# Editing a minibinder against a bacterial NTF2 family protein

The target was a bacterial protein of the nuclear transport factor 2 (NTF2) family.

Target sequence: MLASDLAKFIEQDHLALGAFVKGDPEPLKNLYSRRDDVIIANPFGPPAKGWIKAAETMDRAATNYRDGEVIGFERIAEYATADLGYIIEIERLQSKVGGADKLVPIALRVTTIFRQEDGAWKIVLRHADPITSARPAATVVGQ

Starting binder sequence: GSSSSAAAFFLNQEFTEEEREYYLEQLQEEMEFVEEFLQDEAENGNSEEAERVLENLRRVFQDFREAFERAQ

A model of the two together, with the target as the first chain:
């Protein structure tokens, strides 16, 4: 069981994802470390390292979501010390993506790492893989 | 986190062999990536905590990989 302050921070992360899937990245960006070692990684491009690139990644990704909702989160692993921890979750959501007018279900397996910085928890790494995506382009085309 | 909780979740999904190989590759790439991050974290003065987190996470990923391999 995670400590109470980290558990509350993770609840904020979950709420921020709700805003993100409606096209608003700012609540999520507010939870991230501003340091040079922060990382966002997805399977279809190079990881974004450092706050500036991570913020740009979140801004760009949010423009692809409209009218989305979080369906739920399923915790499959967790561990923390006083100052460092992680969770692995299945994030299930739906959203209109790109130019489409139809809600599409999206499931991601996500590893998130948290670190205490100056008395506050921050996200320092997020790695997400889609579970329900079409066959990866790596079997056909490198992505 | 033991193999029974984390890995069991993915074993309840039906994957083709090609999908399973894809997800095993993604897990391997993630593990290498996360290990590098946590090793760098250990060098920045959080070494005991970073090592504990890394050991825990390695065990979870290994259990997950083994569960995928058994589910052929």
């Amino acid at each position: 069981m995670l400590a109470s302050d980290l558990a509350k921070f993770i609840e904020q992360d979950h709420l921020a994802l709700g805003a993100f899937v409606k096209g608003d990245p700012e609540p999520l960006k507010n939870l991230y470390s501003r340091r040079d070692d922060v990382i966002i990684a997805n399977p279809f491009g190079p990881p974004a390292k450092g706050w500036i690139k991570a913020a740009e990644t979140m801004d760009r990704a949010a423009t692809n979501y409209r009218d989305g909702e979080v369906i739920g989160f399923e915790r499959i692993a967790e561990y923390a010390t006083a100052d460092l921890g992680y969770i692995i979750e299945i994030e299930r959501l739906q959203s209109k993506v790109g130019g489409a007018d139809k809600l599409v279900p999206i499931a991601l397996r996500v590893t998130t790492i948290f670190r205490q910085e100056d008395g506050a928890w921050k996200i320092v790494l997020r790695h997400a893989d889609p579970i329900t995506s079409a066959r990866p382009a790596a079997t056909v085309v490198g992505q | 986190g033991s193999s029974s909780s984390a890995a069991a979740f993915f074993l309840n999904q039906e994957f083709t062999e090609e999908e399973r190989e894809y997800y095993l590759e993604q897990l391997q790439e993630e593990m290498e990536f996360v290990e590098e991050f946590l090793q760098d974290e250990a060098e920045n003065g959080n070494s005991e905590e970073a090592e504990r987190v890394l050991e825990n996470l390695r065990r979870v990923f290994q259990d997950f990989r083994e569960a995928f391999e058994r589910a052929q």

All structures and binding effects described here were inferred by computation, not observed in experiments.

## The central helix and its flanks

The first mutant carried Val34→Ala in the binder's second helix, where valine rested against the target's Leu125. It was expected to be a weaker binder than the starting design, which remained the current lead. Alanine only grazed the target's Ile113 and Leu125, so its lone methyl group was probably too short to fill this hydrophobic spot.

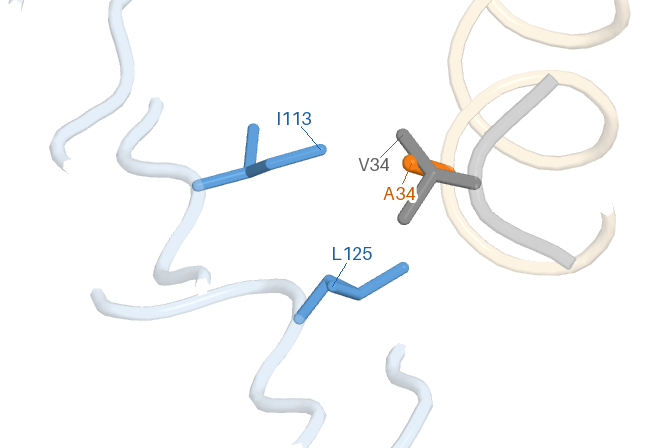
Val34→Ala beside the target's Ile113 and Leu125, with the old side chain in gray, the new one in orange and target residues in blue. Only one of the repeated predictions is pictured each time, with dashes for its possible hydrogen bonds; the text goes by what most predictions agree on, which may be fewer bonds.

Phe9→Val replaced a ring in the first helix that lay against the target's Glu74, Ile76 and Ile90. The predicted effect was neutral, and the edit was not kept. Valine made no lasting contact with the target, which suggested that the ring had contributed little despite its snug appearance.

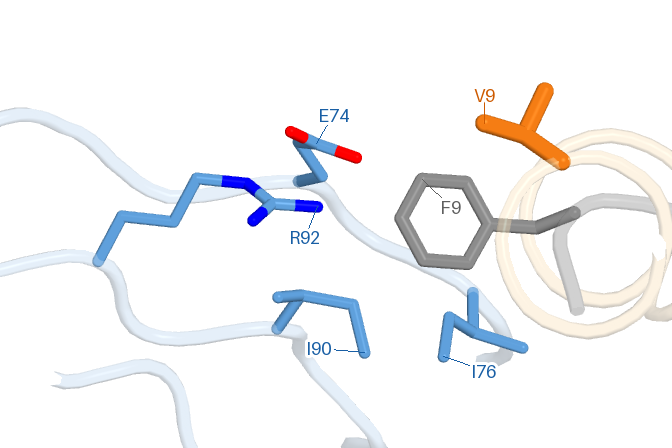
Phe9→Val with the target's Glu74, Ile76, Ile90 and Arg92.

Next came Glu30→Ala/Asn56→Glu/Arg65→Met. Glu30, in the second helix, formed a salt bridge with the target's Arg109, hydrogen-bonded to Thr111 and leaned on His127, near the like-charged Asp129. In the third helix, Asn56 touched the target's Tyr79 and hydrogen-bonded to Tyr86, while Arg65 had no steady partner. The combination was predicted to diminish binding sharply. Ala30 retained only the target's His127, Glu56 only Tyr79, and Met65 stayed out of contact. The lost polar bonds were the likely cause, though no single edit could be blamed.

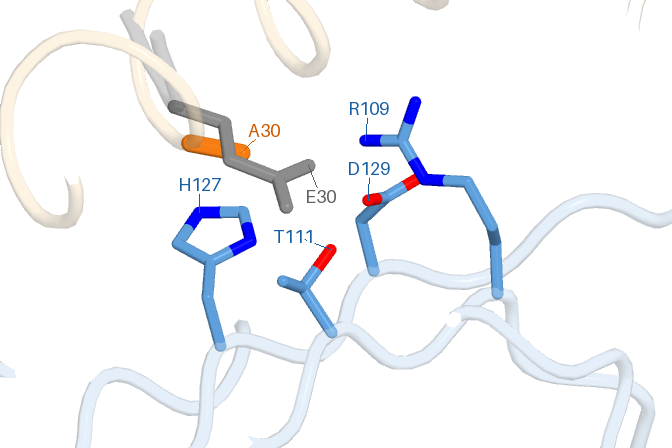
Glu30→Ala with the target's Arg109, Thr111, His127 and Asp129.

Glu49→Gln altered a third-helix residue that hydrogen-bonded to the target's Thr81 and sat against Asp83, another acid. Predicted binding hardly moved, and the current lead stayed. Glutamine removed the like-charge pairing and added hydrogen bonds to the target's Asp83 and the backbone of Ala82. At an exposed loop, such bonds may merely replace bonds to water.

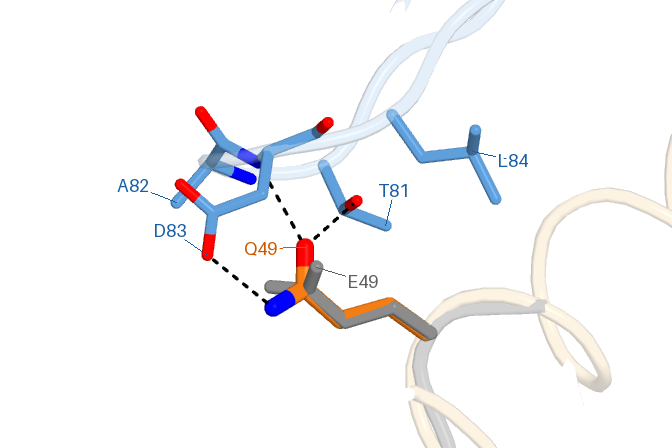
Glu49→Gln with the target's Thr81, Ala82, Asp83 and Leu84.

## The hydrophobic face of the sheet

In Phe37→Trp/Asn56→Asp/Phe61→Gln, the first edit changed a second-helix ring nestled among the target's Asp37, Ile39, Ile113, Val124 and Leu125. The binder's Asn56 had its contacts with the target's Tyr79 and Tyr86, and Phe61, in the third helix, brushed Ile88 and Arg109. The predicted effect was strongly negative. The binder could not be placed reliably, so no new contacts could be read. Tryptophan may have overfilled its site, or a polar residue at 61 may have loosened the binder's core.

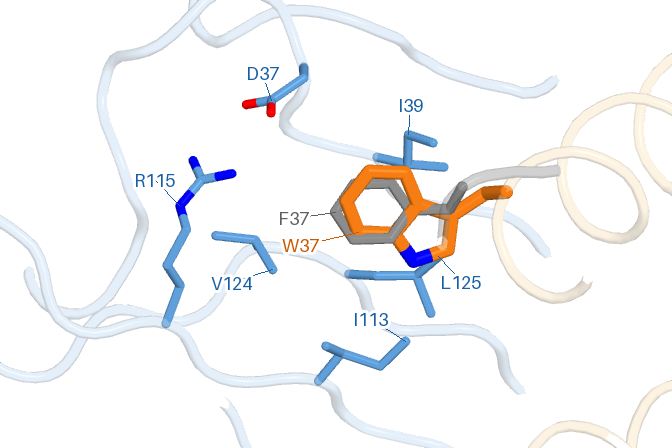
Phe37→Trp with the target's Asp37, Ile39, Ile113, Val124 and Leu125.

Leu27→Ile/Leu38→Tyr/Phe61→Lys changed two second-helix leucines along with Phe61. Leu27 only skimmed the target's Arg109, Leu38 met Ile113, and Phe61 lay lightly by Ile88 and Arg109. This mutant was expected to be a far weaker binder. Again no dependable placement emerged. Both this mutant and the previous one made position 61 polar, hinting that its ring supported the fold, although the other edits could also have been responsible.

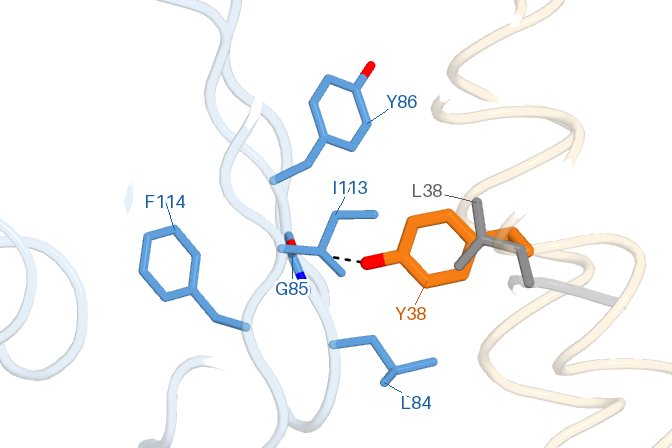
Leu38→Tyr with the target's Leu84, Tyr86, Ile113 and Phe114.

## The first and second helices

Phe9→Tyr added a hydroxyl to the ring lying on the target's Glu74, Ile76 and Ile90. No appreciable change in binding was predicted, and the edit was dropped. Tyrosine kept the target's Glu74 and Ile90 but let go of Ile76. With both valine and tyrosine tolerated, position 9 appeared undemanding.

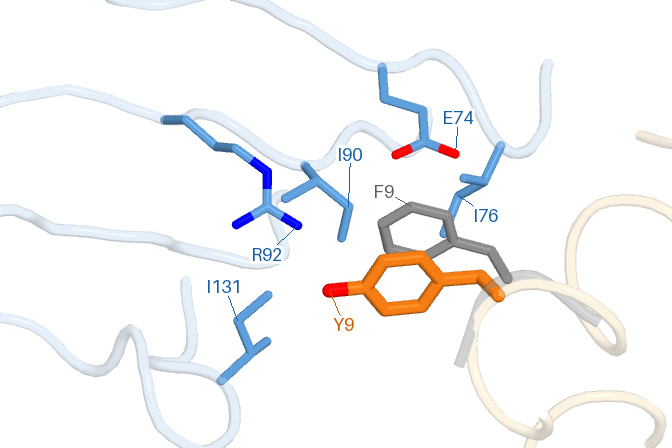
Phe9→Tyr with the target's Glu74, Ile76 and Ile90.

Phe10→Val/Phe33→Leu/Glu55→Gly placed an edit in each helix. Phe10 had contacted the target's Ile76 and Arg109, Phe33 had rested on Pro47, and Glu55 had no regular contact. Together the edits were predicted to boost binding, and this mutant became the current lead. Leu33 reached the target's Ile39 as well as Pro47, while Val10 and Gly55 stayed clear of the target. The binder's Ser5 also settled on the target's Ile76, and its Asn56 drew closer to Tyr86. Leucine may have fitted the hydrophobic patch better than a flat ring, but the three edits were never separated.

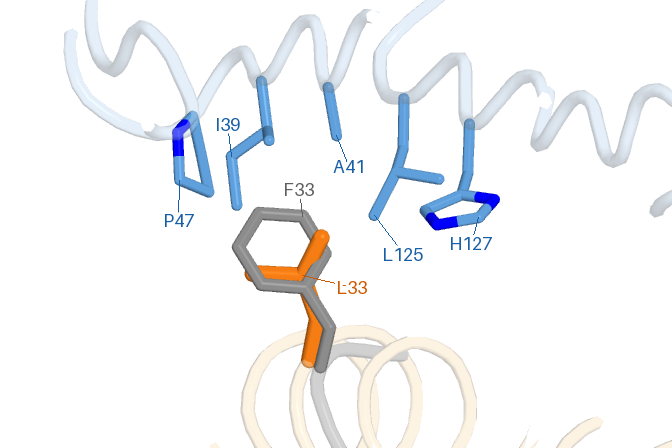
Phe33→Leu with the target's Ile39, Ala41 and Pro47.

## Around the target's Arg109 and C-terminal stretch

Glu19→Ala/Tyr22→Arg/Glu30→Arg lay entirely within the second helix. Glu19 and Tyr22 made glancing contact with the target's Thr132 and Pro130, respectively, and Glu30 was bonded to Arg109 and Thr111. A large negative effect was predicted. The binder shifted, with Ala19 and Arg22 just reaching the target's Thr132. Arg30 formed a salt bridge with the target's Asp129 but lost the links to Arg109 and Thr111. The new ion pair probably could not replace the old network, though the other edits may have contributed.

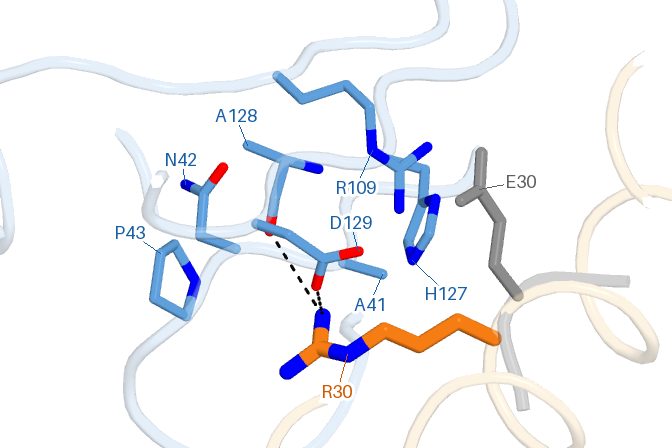
Glu30→Arg with the target's Arg109, His127 and Asp129.

Glu19→Gln removed the charge from the residue at the fringe of the target's Thr132. The mutant was expected to bind about as well as the current lead and was not adopted. Glutamine hydrogen-bonded to the backbone of the target's Thr132, a bond perhaps too exposed to matter.

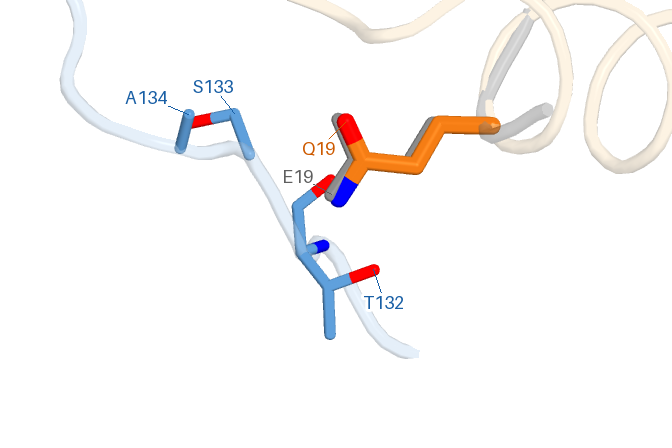
Glu19→Gln with the target's Thr132, Ser133 and Ala134.

That edit returned in Glu19→Gln/Glu30→Gln/Phe37→Tyr, which also changed the salt-bridge partner of the target's Arg109 and the ring beside its Ile39, Ile113, Val124 and Leu125. The set was predicted to diminish binding severely. The binder moved, and Gln19 now met the target's Ala134. Gln30 kept the target's Thr111 and His127 but lost the salt bridge, while Tyr37 gained a hydrogen bond to Arg115 and lost Ile39. Since Gln19 alone had been neutral, the likely cause was the missing charge at 30, the added hydroxyl at 37, or both.

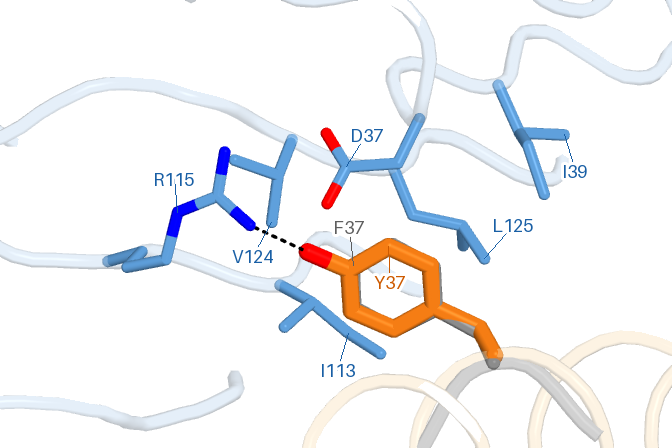
Phe37→Tyr with the target's Ile39, Ile113, Arg115, Val124 and Leu125.

## Around the target's Leu84 and Ile113

Leu38→Tyr/Ala50→Gln/Val53→Ala changed the contact with the target's Ile113 and two third-helix positions. Ala50 lay at the edge of the target's Leu84, and Val53 sat on Tyr79 and Leu84. The result was expected to be a much weaker binder. Tyr38 had no stable target contact, Gln50 reached the target's Asp83 and Leu84, and Ala53 kept valine's partners. The binder's Glu36 and Asp40 gained salt bridges to the target's Lys49, but its Phe37 lost Leu125 and its Glu49 lost the hydrogen bond to Thr81. Redistributing side-chain bulk may have disturbed how the helices sat on the sheet.

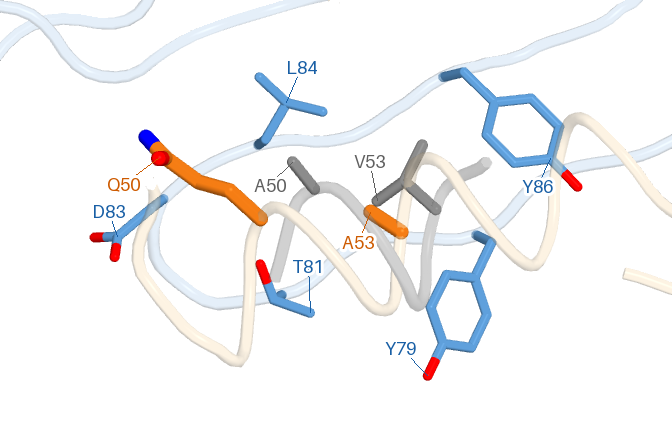
Val53→Ala and Ala50→Gln with the target's Tyr79, Asp83 and Leu84.

Leu38→Gln changed only the leucine touching the target's Ile113. Its predicted effect was negligible, and the current lead was retained. Glutamine also lost that contact, while the binder's Tyr22 and Tyr23 gained contacts around the target's Asp129. Losing Ile113 was therefore unlikely to explain the Tyr38 mutants by itself, which left tyrosine's bulk or the accompanying edits as suspects.

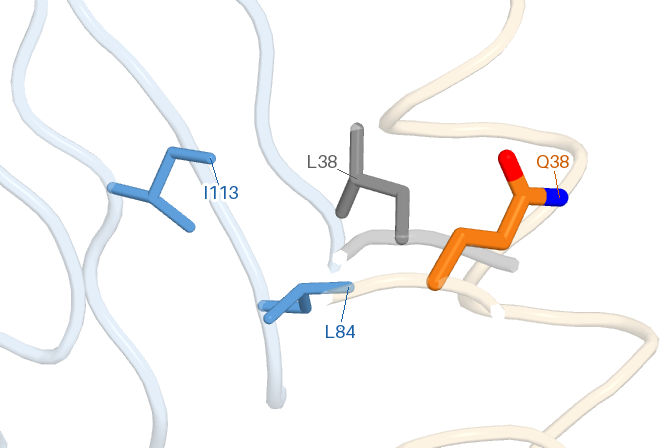
Leu38→Gln with the target's Leu84 and Ile113.

## The rim from the target's Glu74 to Thr132

Tyr23→Gln replaced a second-helix ring that lay on the target's Ile131 and hydrogen-bonded to the backbone of Pro130 and Thr132. The predicted effect was positive, and the mutant took over as the current lead. Glutamine kept only the bond to the target's Pro130, while the neighboring binder residue Tyr22 gained a hydrogen bond to Asp129. A slimmer, flexible side chain may have let this helix settle better, although the contacts did not fully explain the gain.

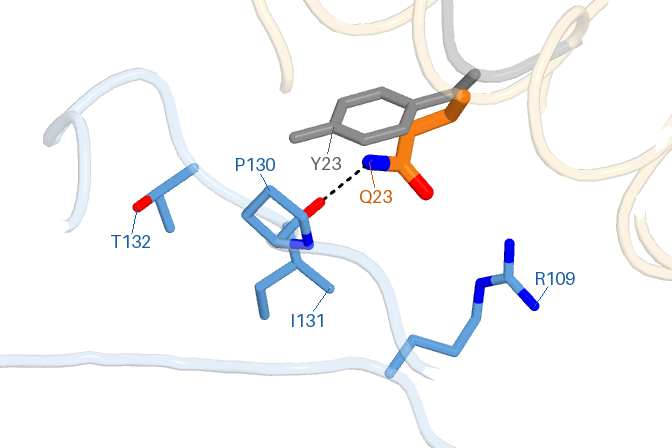
Tyr23→Gln with the target's Pro130, Ile131 and Thr132.

Asn12→Glu changed a first-helix residue with no persistent target contact. Binding was predicted to stay level, so the edit was set aside. The new acid lay near the target's Glu74, where water probably screened the repulsion.

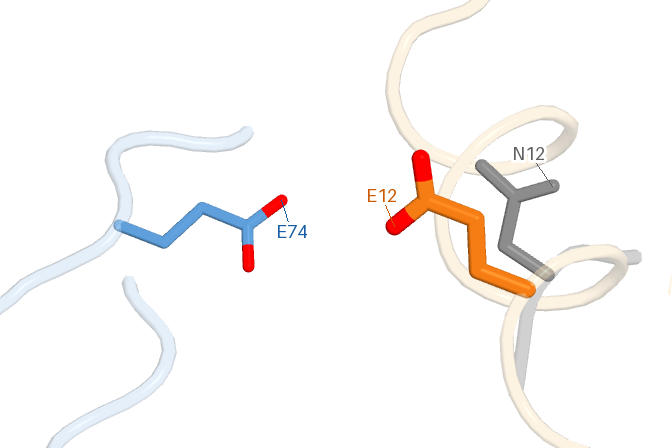
Asn12→Glu with the target's Glu74.

In Gln13→Val/Gln26→Glu/Phe64→Trp, the binder's Gln13 had been faintly in touch with the target's Arg92, Ile131 and Thr132. Gln26, in the second helix, lay against the target's Asp129, and Phe64, in the third, against Ile76, Ile88 and Arg109. This mutant was expected to be a weaker binder. Val13 lost contact, Glu26 put a negative charge beside the target's Asp129, and Trp64 kept phenylalanine's partners. Either repulsion or crowding seemed plausible.

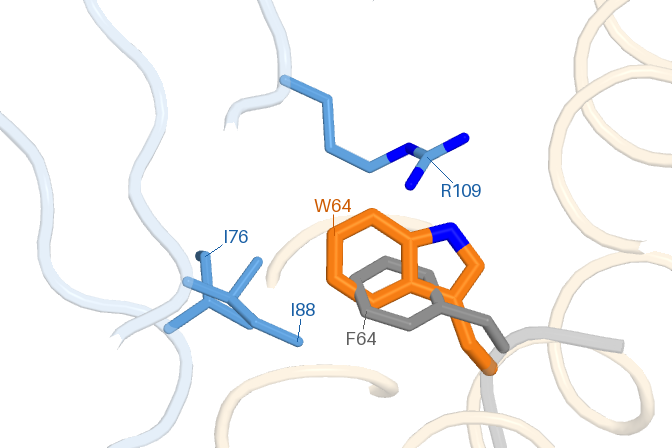
Phe64→Trp with the target's Ile76, Ile88 and Arg109.

Gln26→Glu was then made alone, at the same contact with the target's Asp129. The predicted effect was essentially nil, and the current lead was unchanged. Glutamate stayed beside that acid, and the binder's Gln23 gained a hydrogen bond to the target's Arg109. Repulsion alone thus seemed a poor explanation for the previous mutant.

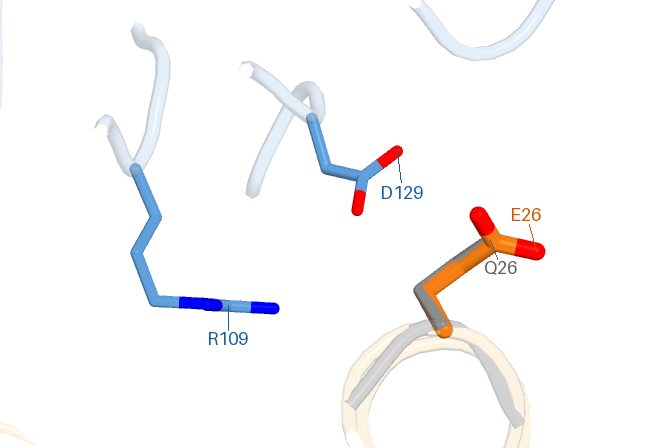
Gln26→Glu with the target's Arg109 and Asp129.

Ser5→Lys/Gln13→Val/Gln26→Glu combined those edits at 13 and 26 with one at the first-helix serine touching the target's Ile76. It was expected to be neither a stronger nor a weaker binder, and was not carried forward. Lys5 kept the target's Ile76, Val13 grazed Thr132, and Glu26 remained by Asp129. Unless lysine masked a penalty, this pointed to the bulkier Trp64 as the source of the earlier loss.

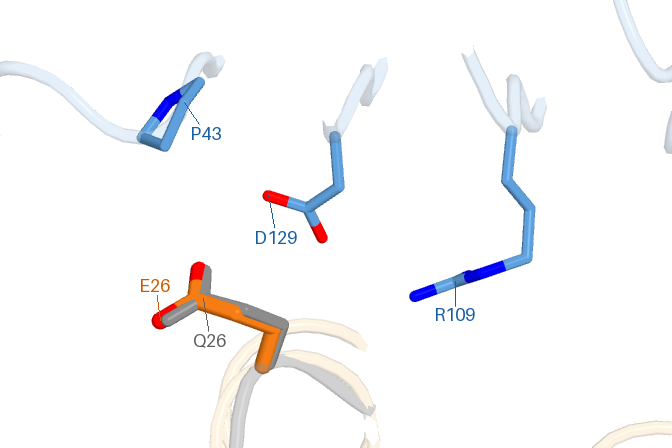
Gln26→Glu with the target's Pro43, Arg109 and Asp129.

## The whole interface

The best design carried Phe10→Val/Tyr23→Gln/Phe33→Leu/Glu55→Gly. It had a confidently modelled interface and was expected to be a much stronger binder than the starting design.

Final binder sequence: GSSSSAAAFVLNQEFTEEEREYQLEQLQEEMELVEEFLQDEAENGNSEEAERVLGNLRRVFQDFREAFERAQ

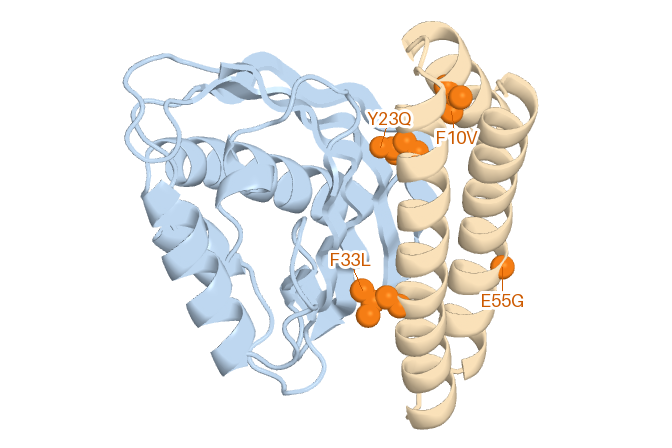
The final complex, with the target in pale blue, the binder in pale orange and side chains that differ from the start as orange spheres.

The predictions favored an acid at binder position 30, facing the target's Arg109 and Thr111. Every mutant that replaced it was predicted to bind far more weakly, though each carried other edits. They also favored moderately sized hydrophobic side chains against the target's sheet: Val34 on Leu125, Phe37 among Ile39, Ile113, Val124 and Leu125, and Phe64 on Ile76 and Ile88. Leu33, beside the target's Ile39 and Pro47, arrived as part of a favorable set.

Among polar contacts, the predictions preferred glutamine to tyrosine at binder position 23, next to the target's Pro130. The best design also kept Asn56 bonded to the target's Tyr86 and Glu41 paired with Arg115, though the latter was never varied. Binder positions 9, 12, 19, 26 and 49 tolerated the single edits tried, and neither extra hydrogen bonds nor nearby like charges there changed predicted binding much.

The predictions argued against shrinking Val34 and, less directly, against enlarging Phe64. On the evidence of combined edits only, they also disfavored removing or reversing the charge at 30, larger rings at 37, tyrosine at 38 and polar residues at 61.